Designing a nanobody against a bacterial WGR domain

The site on this bacterial WGR domain-containing protein is built largely of beta strands, with greasy, polar and charged side chains close together. A binder must cover the greasy parts without stranding polar groups that would otherwise bond to water.

The target sequence: MSQTIVKSTALFFKDGTSDKEYNAMIEEVAGGYLVNFAYGRRGNATSTGTKTTSPVTLDAAEKIYAKLVQEKTSKGYVPDGAGT

The starting nanobody: QVQLVESGGGSVQAGGSLRLSCAASGNTRSLAAMGWFRQGPGKEREGVASILLFFGAAYYTDSVKGRFTISQDNAKNTIYLQMNSLKPEDTAMYFCAGWAKEFVRILAPNDAAYWGRGTQVTVSS

The predicted pose of the binder on its target:
């Protein structure tokens, strides 16, 4: 039961009737690193996916992760902790 | 600050079942994962099961695979541990743990930011 999450973030979007959450993470696995994501309305079932069909180097994973986070923040998602 | 409160412990005979609950309160949005650890008499605390709260992925130690199921109710900020086919070696104090978003190892007790007080599970032969 070894699982290592190198980085993760939760990003939130609220616009009128929209109330969405997006999560991204870098996960260490055998052979390298994966960049996974999940999204959905808060309190509901989520959809998941990966940007890495096979493990990549940590440097590559960090670049992919940063691009995902930047794309969501440029669309108005804000980090967890806003309003708390 | 997150508070974790376990419940559901007790005594059962071998082969029986129990369901543990851990309710989280406070700044629960800061949690990335929750899970269960246990410590038996004279033993080190060991991981049992964990779940990534938003991703829904569940992980188990080998000795409980197929017998224990971790689950969550996001609306109640609560996780559960369904323990079936219990054995005397499952006897332990069971602790709920919580990990914040920035952690290195999800199952490592030293990386957990929050702990419950524990609930005793006793399995008699």
């Amino acid at each position: 039961m070894s699982q290592t999450i190198v980085k993760s973030t939760a990003l939130f979007f609220k616009d009128g009737t929209s109330d969405k959450e997006y999560n991204a993470m870098i996960e260490e696995v055998a052979g390298g690193y994966l960049v996974n994501f999940a999204y959905g309305r808060r309190g509901n079932a989520t959809s998941t996916g990966t940007k890495t069909t096979s493990p990549v180097t940590l440097d590559a994973a960090e670049k992919i992760y940063a691009k995902l986070v930047q794309e969501k923040t440029s669309k108005g998602y804000v980090p967890d902790g806003a309003g708390t | 600050q997150v508070q974790l409160v376990e419940s559901g412990g007790g005594s059962v005979q071998a082969g029986g079942s129990l369901r543990l609950s851990c309710a989280a309160s406070g700044n629960t949005r800061s949690l990335a994962a929750m899970g269960w650890f246990r410590q038996g008499p004279g033993k080190e605390r060991e991981g049992v099961a964990s779940i990534l709260l938003f991703f829904g992925a569940a992980y188990y130690t080998d000795s409980v695979k197929g017998r224990f199921t971790i689950s969550q109710d996001n609306a109640k900020n609560t996780i559960y541990l369904q323990m079936n086919s219990l054995k005397p070696e499952d006897t332990a104090m069971y602790f709920c743990a919580g990990w914040a978003k920035e952690f290195v190892r999800i199952l490592a007790p030293n990386d957990a930011a929050y702990w419950g007080r524990g609930t005793q599970v006793t399995v008699s032969s």

Numbering runs sequentially along each chain, not by an antibody scheme. Changed residues always belong to the binder, mostly to its binding loops CDR1, CDR2 and CDR3. All structures and outcomes are computed, and none has been confirmed by experiment. The starting design is the current lead until a variant displaces it.

If we introduce histidine in place of Phe54 and glutamate in place of Arg105, should we expect the binder to improve? No, expect a decline. In CDR2, Phe54 lies against the target's Glu21, Asn23, Ala38, Tyr39 and Thr46, while Arg105 in CDR3 only grazes the start of the target chain. The variant has no reliable pose, so either the more polar ring or the charge reversal could be responsible.

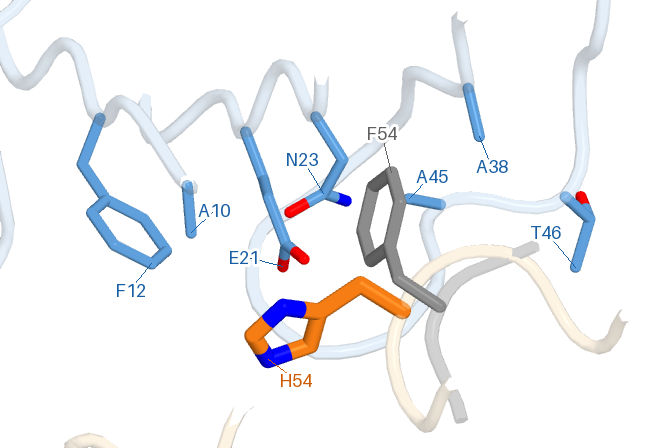
Histidine in place of Phe54, with the old side chain gray, the new one orange, and target residues including Glu21, Asn23 and Thr46 blue. Each close-up shows one of several predicted models, with close polar atoms joined by dashes; the text follows the consensus of the predictions, so the two can differ.

Is a variant with threonine in place of Ser30 and tyrosine in place of Phe55 worth synthesizing for tighter binding? No, it is predicted to bind worse. Ser30 in CDR1 makes no steady contact, but Phe55 in CDR2 covers the target's Asn23 to Met25 and Asn36 to Ala38. An added hydroxyl may not fit there, though no dependable structure emerges to show it.

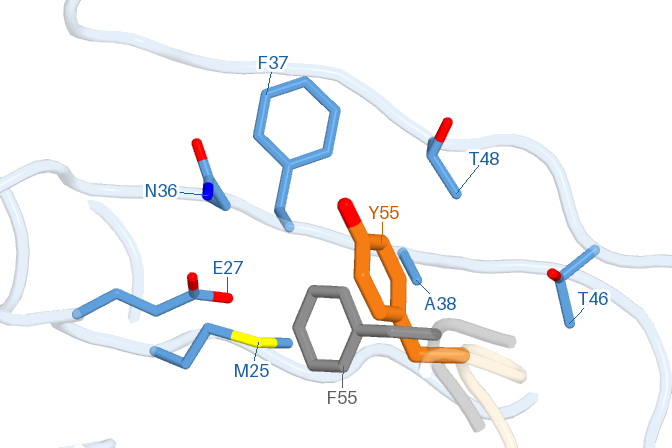
Tyrosine in place of Phe55, near the target's Met25, Asn36 and Ala38.

With leucine in place of Phe55, tryptophan in place of Lys101 and threonine in place of Leu107, is the binder worse than the current lead? Yes, it is predicted to be worse, and its placement is uncertain. Besides shrinking Phe55, this removes the salt bridge from CDR3's Lys101 to the target's Asp80. Leu107 has little contact to lose.

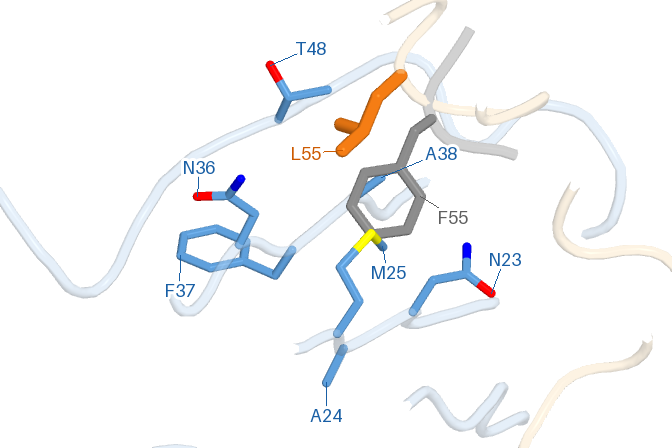
Leucine in place of Phe55, near the target's Asn23, Met25 and Phe37.

Should we expect improvement from alanine in place of Phe54 and serine in place of Leu107? No, a decline is expected, with no settled pose. Leu107 merely brushes the target's Met1 and Gln3, so losing the broad ring of Phe54 is the likelier cause.

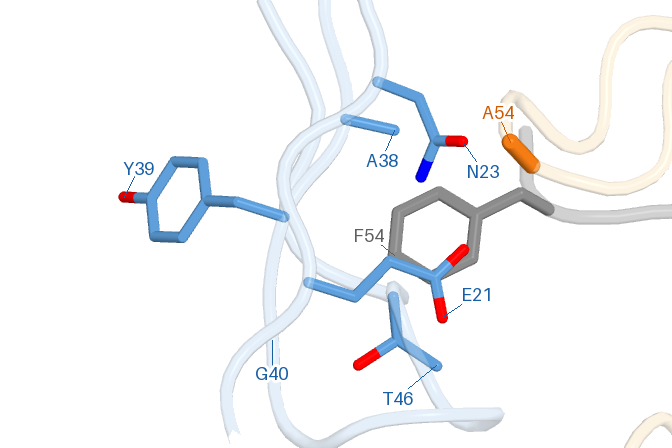
Alanine in place of Phe54, near the target's Glu21, Ala38 and Tyr39.

Would leucine in place of Phe54 and proline in place of Val104 be worth making? No, predicted binding is worse and the pose is doubtful. Leucine is greasy but lacks a flat face. Proline also removes a backbone NH from CDR3, beside the target's Thr4 and Ile5.

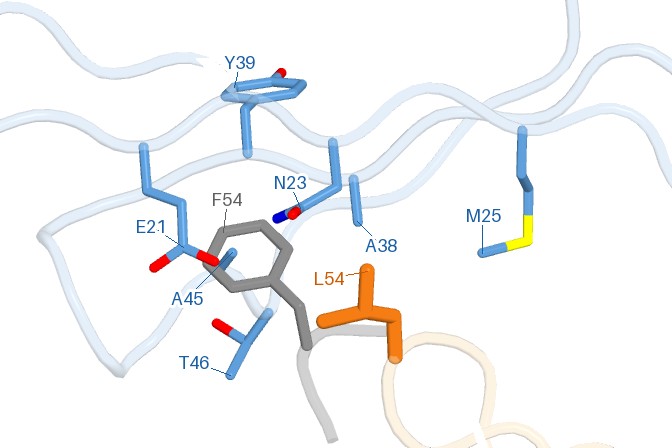
Leucine in place of Phe54, near the target's Asn23, Ala38 and Thr46.

Does lysine in place of Phe55, with alanine in place of Ile106, leave the binder worse off? Yes, it is modelled as worse, without a trustworthy pose. Lysine brings a charge to the patch around the target's Met25, and alanine trims the CDR3 side chain that rests on the target's Gln3.

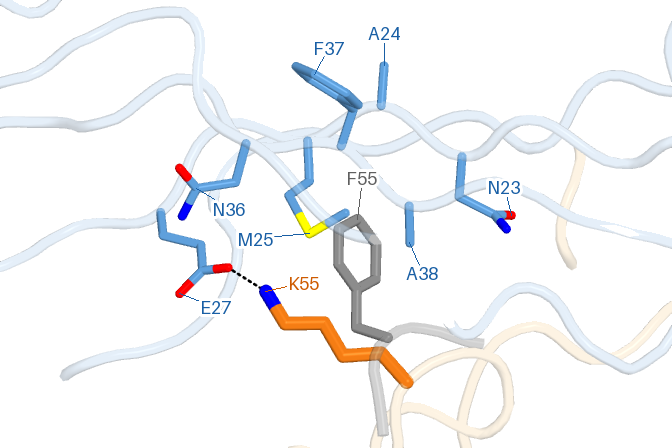
Lysine in place of Phe55, near the target's Met25, Asn36 and Phe37.

If we introduce lysine in place of Ala57 and serine in place of Leu107, should the binder improve? Yes, improvement is expected, and both changes are carried forward. Ala57 in CDR2 has no steady partner, whereas lysine reaches the target's Glu27 to form a salt bridge. Ser107 settles against the target's Met1, and the binder's Tyr59 and Phe103 gain contact with Ile5 and Ser8, respectively. The charge pair is a plausible reason, but neither change is tested alone.

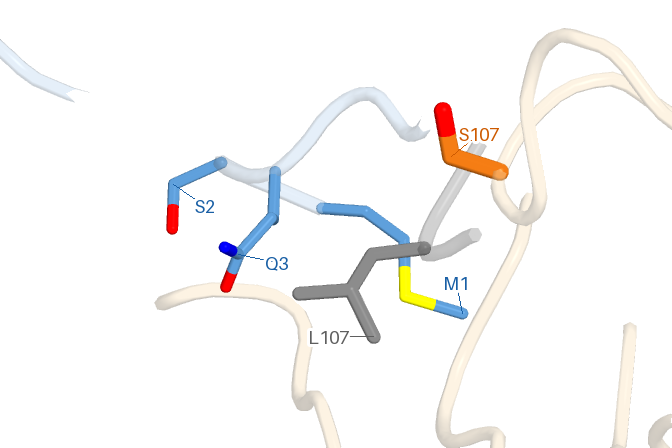
Serine in place of Leu107, near the target's Met1, Ser2 and Gln3.

Is it worth synthesizing a variant with glycine in place of Ser30, leucine in place of Phe55 and arginine in place of Tyr59? No, it is predicted to bind far worse. Ser30 hardly reaches the target, but the other changes remove CDR2 rings, including that of Tyr59 from the target's Gln3 and Ile5. No credible pose remains.

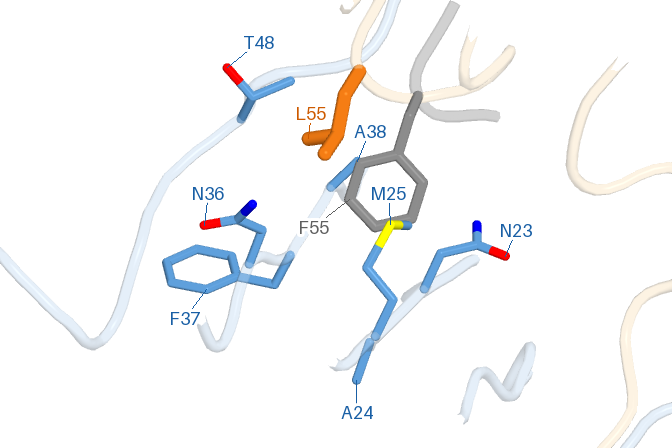
Leucine in place of Phe55, near the target's Ala24, Met25 and Ala38.

With serine in place of Thr28 and valine in place of Phe55, is binding worse? Yes, far worse in the prediction, and the pose is unresolved. Thr28 in CDR1 only skims the target's Arg42, so suspicion falls on valine, probably too short to span the surface Phe55 covers.

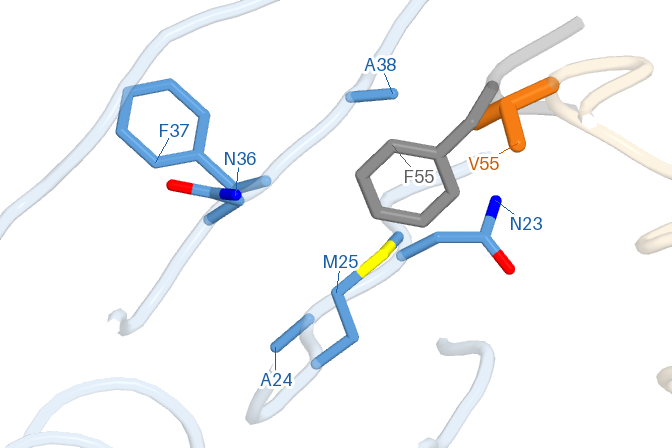
Valine in place of Phe55, near the target's Asn23, Met25 and Asn36.

Should arginine in place of Leu52 and tyrosine in place of Phe103 improve the binder? No, expect a decline. Leu52 in CDR2 sits on the target's Ile5 and Met25, and Phe103 in CDR3 on Ile5 and Ser8. Both changes add polarity beside greasy side chains, which may be costly, but the variant cannot be placed with confidence.

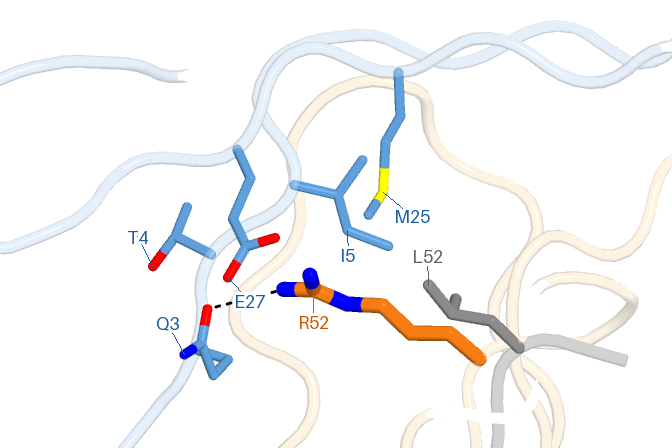
Arginine in place of Leu52, near the target's Ile5 and Met25.

Are arginine in place of Lys101 and arginine in place of Phe103 worth making together? Yes, tighter binding is predicted, and both join the current lead. Lys101 rests on the target's Ala10 and Asp80, whereas arginine there hydrogen-bonds to Ser8 and touches Thr9. Position 103 trades packing on Ile5 and Ser8 for a salt bridge to Glu28 and a backbone-to-backbone hydrogen bond with Val6. The binder's Ile106 gains a similar backbone bond with Gln3, suggesting that CDR3 now pairs more closely with the target's first strand.

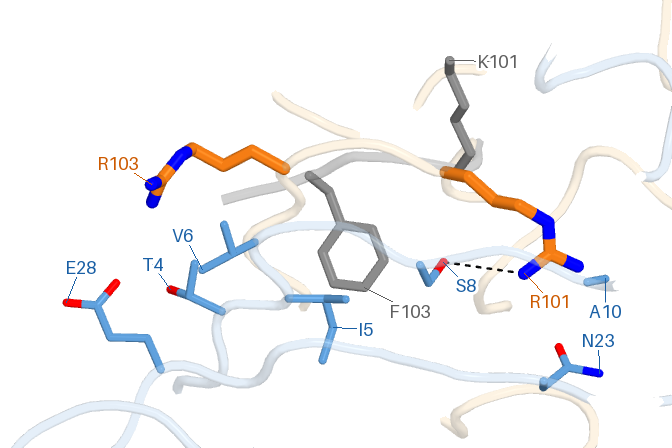
Arginine in place of Lys101 and of Phe103, with the old binder laid onto the new pose, near the target's Val6, Ser8 and Glu28.

With glutamate in place of Phe55 and proline in place of Tyr59, is the binder worse than the current lead? Yes, it is computed to be far worse, with no convincing pose. Glutamate puts a charge on the Met25 patch of the target. Proline removes the ring lying on the target's Met1 and Gln3 and may distort the binder's backbone.

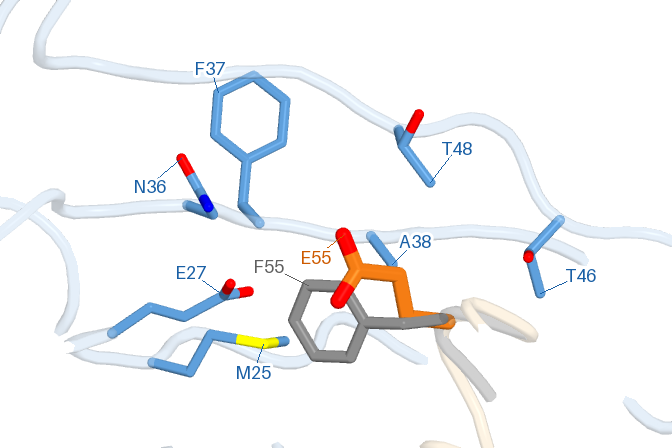
Glutamate in place of Phe55, near the target's Met25, Glu27 and Phe37.

If we introduce leucine in place of Ser50 and leucine in place of Tyr59, should we expect improvement? No, a decline is expected. Position 50 in CDR2 has no steady contact before or after. Leu59 keeps the target's Gln3 but loses Met1, and the hydrogen bonds from the binder's Arg101 to Ser8 and Ile106 to Gln3 disappear. The CDR2 changes seem to loosen CDR3.

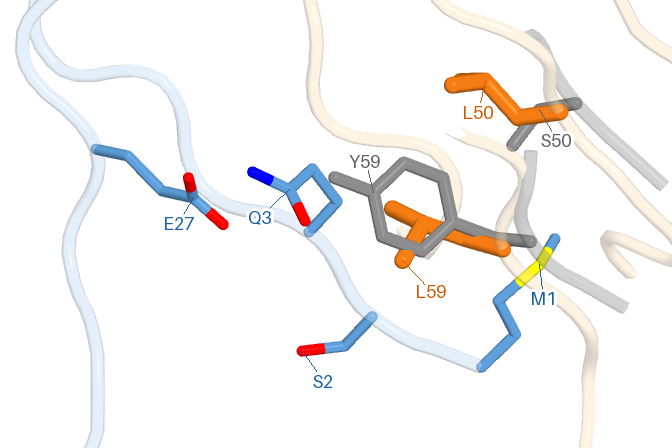
Leucine in place of Tyr59 and of Ser50, near the target's Met1, Gln3 and Glu27.

Is phenylalanine in place of Val104 worth synthesizing? Yes, it is predicted to bind better, and it is kept. Both residues lie against the target's Ile5 and hydrogen-bond to its backbone. The larger ring may cover Ile5 more fully, but the unchanged contacts do not explain the gain.

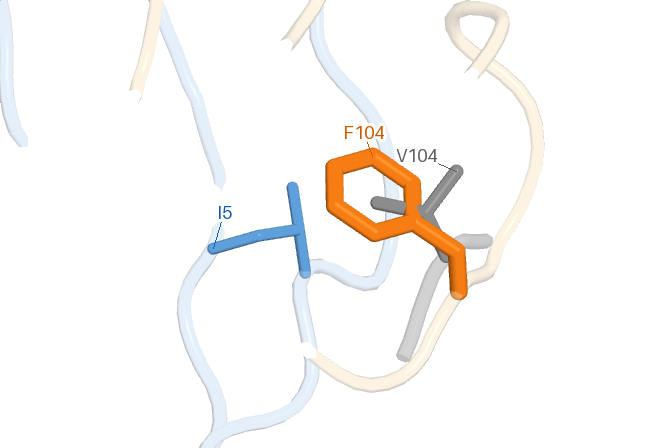
Phenylalanine in place of Val104, beside the target's Ile5.

With glycine in place of Glu102, leucine in place of Ile106 and serine in place of Asn110, is the binder worse? No, it is predicted to be better, and all these CDR3 changes stay. Glu102 scarcely meets the target, whereas Gly102 bonds through its backbone to the target's Ser8, perhaps because glycine can bend closer. Leu106 keeps the hold on Gln3, and position 110 stays off the interface. The pose shifts: the binder's Ser50 and Phe104 gain hydrogen bonds to Gln3, Tyr59 reaches Glu27, and Arg103 loses its salt bridge. No single change can take the credit.

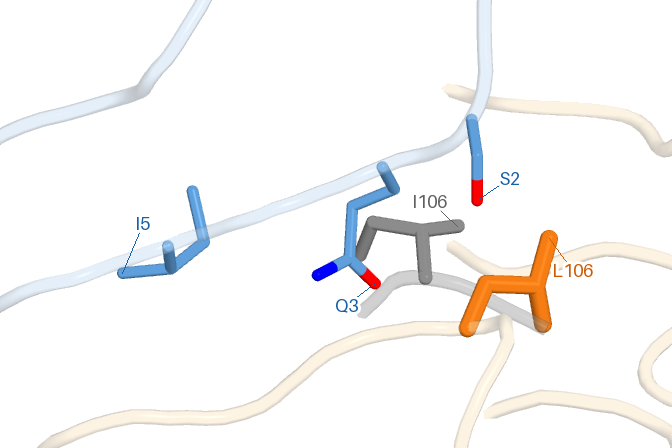
Leucine in place of Ile106, near the target's Ser2, Gln3 and Ile5.

Should we expect improvement from phenylalanine in place of Leu52 and tyrosine in place of Phe54? No, expect a large decline. Phe52 still touches the target's Ile5 and Met25. Tyr54 keeps Glu21, Asn23 and its backbone bond to Thr46, but no longer packs on Ala38 to Gly40, Arg42 or Thr46. CDR3 also loses backbone bonds to Ser8 and Gln3, so the extra bulk may unseat both loops.

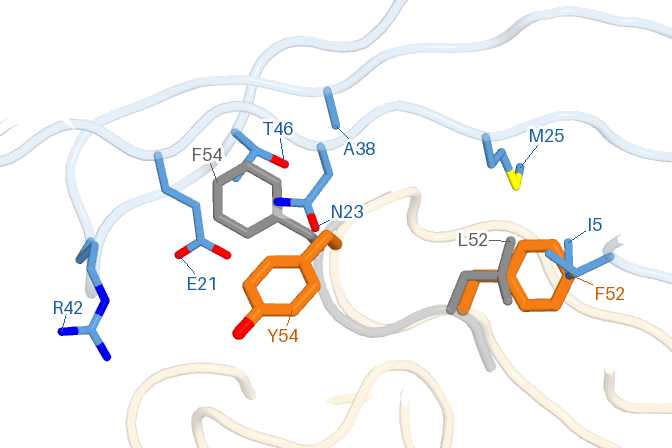
Tyrosine in place of Phe54 and phenylalanine in place of Leu52, near the target's Ile5, Asn23, Met25 and Thr46.

Is histidine in place of Tyr59 worth making for tighter binding? No, it is predicted to bind far worse. Tyr59 lies on the target's Gln3 and hydrogen-bonds to Glu27, while the shorter histidine keeps only Gln3. The binder's Ser50 and Phe104 also lose their bonds to Gln3, and a new bond from Arg101 to the target's Asn23 does not compensate. Tyrosine appears to brace this whole corner.

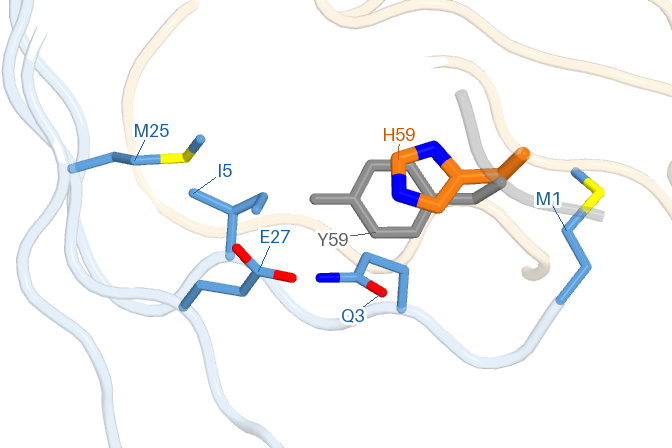
Histidine in place of Tyr59, near the target's Gln3 and Glu27.

The best design overall carries Lys57, Arg101, Gly102, Arg103, Phe104, Leu106, Ser107 and Ser110. It is predicted to bind far better than the start, with a confidently modelled interface.

Its sequence: QVQLVESGGGSVQAGGSLRLSCAASGNTRSLAAMGWFRQGPGKEREGVASILLFFGKAYYTDSVKGRFTISQDNAKNTIYLQMNSLKPEDTAMYFCAGWARGRFRLSAPSDAAYWGRGTQVTVSS

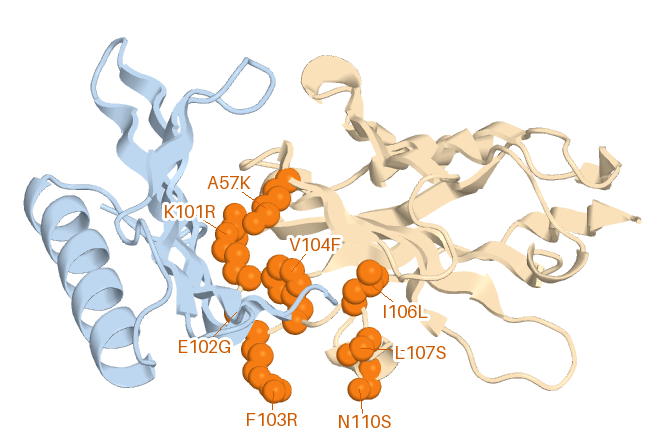
The final complex, with the target pale blue, the binder pale orange and the side chains that differ from the start as orange spheres.

The predictions favor a binder that covers the target's sheet with CDR2 and runs CDR3 along its first strand. In CDR2, they favor phenylalanines at 54 and 55, leucine at 52 against the target's Ile5 and Met25, and lysine at 57 and tyrosine at 59 facing Glu27. In CDR3, they favor backbone hydrogen bonds to the target's Gln3, Ile5 and Ser8, with glycine at 102, phenylalanine at 104 and leucine at 106. Arginines suit 101 and 103, though their early hydrogen bonds and salt bridge do not persist.

Avoid shrinking Tyr59, putting charge or bulk at 52, or replacing Phe54 or Phe55 with anything smaller, charged or hydroxyl-bearing. Every such variant is predicted to bind worse, although among these positions only 59 is tested by a change made alone.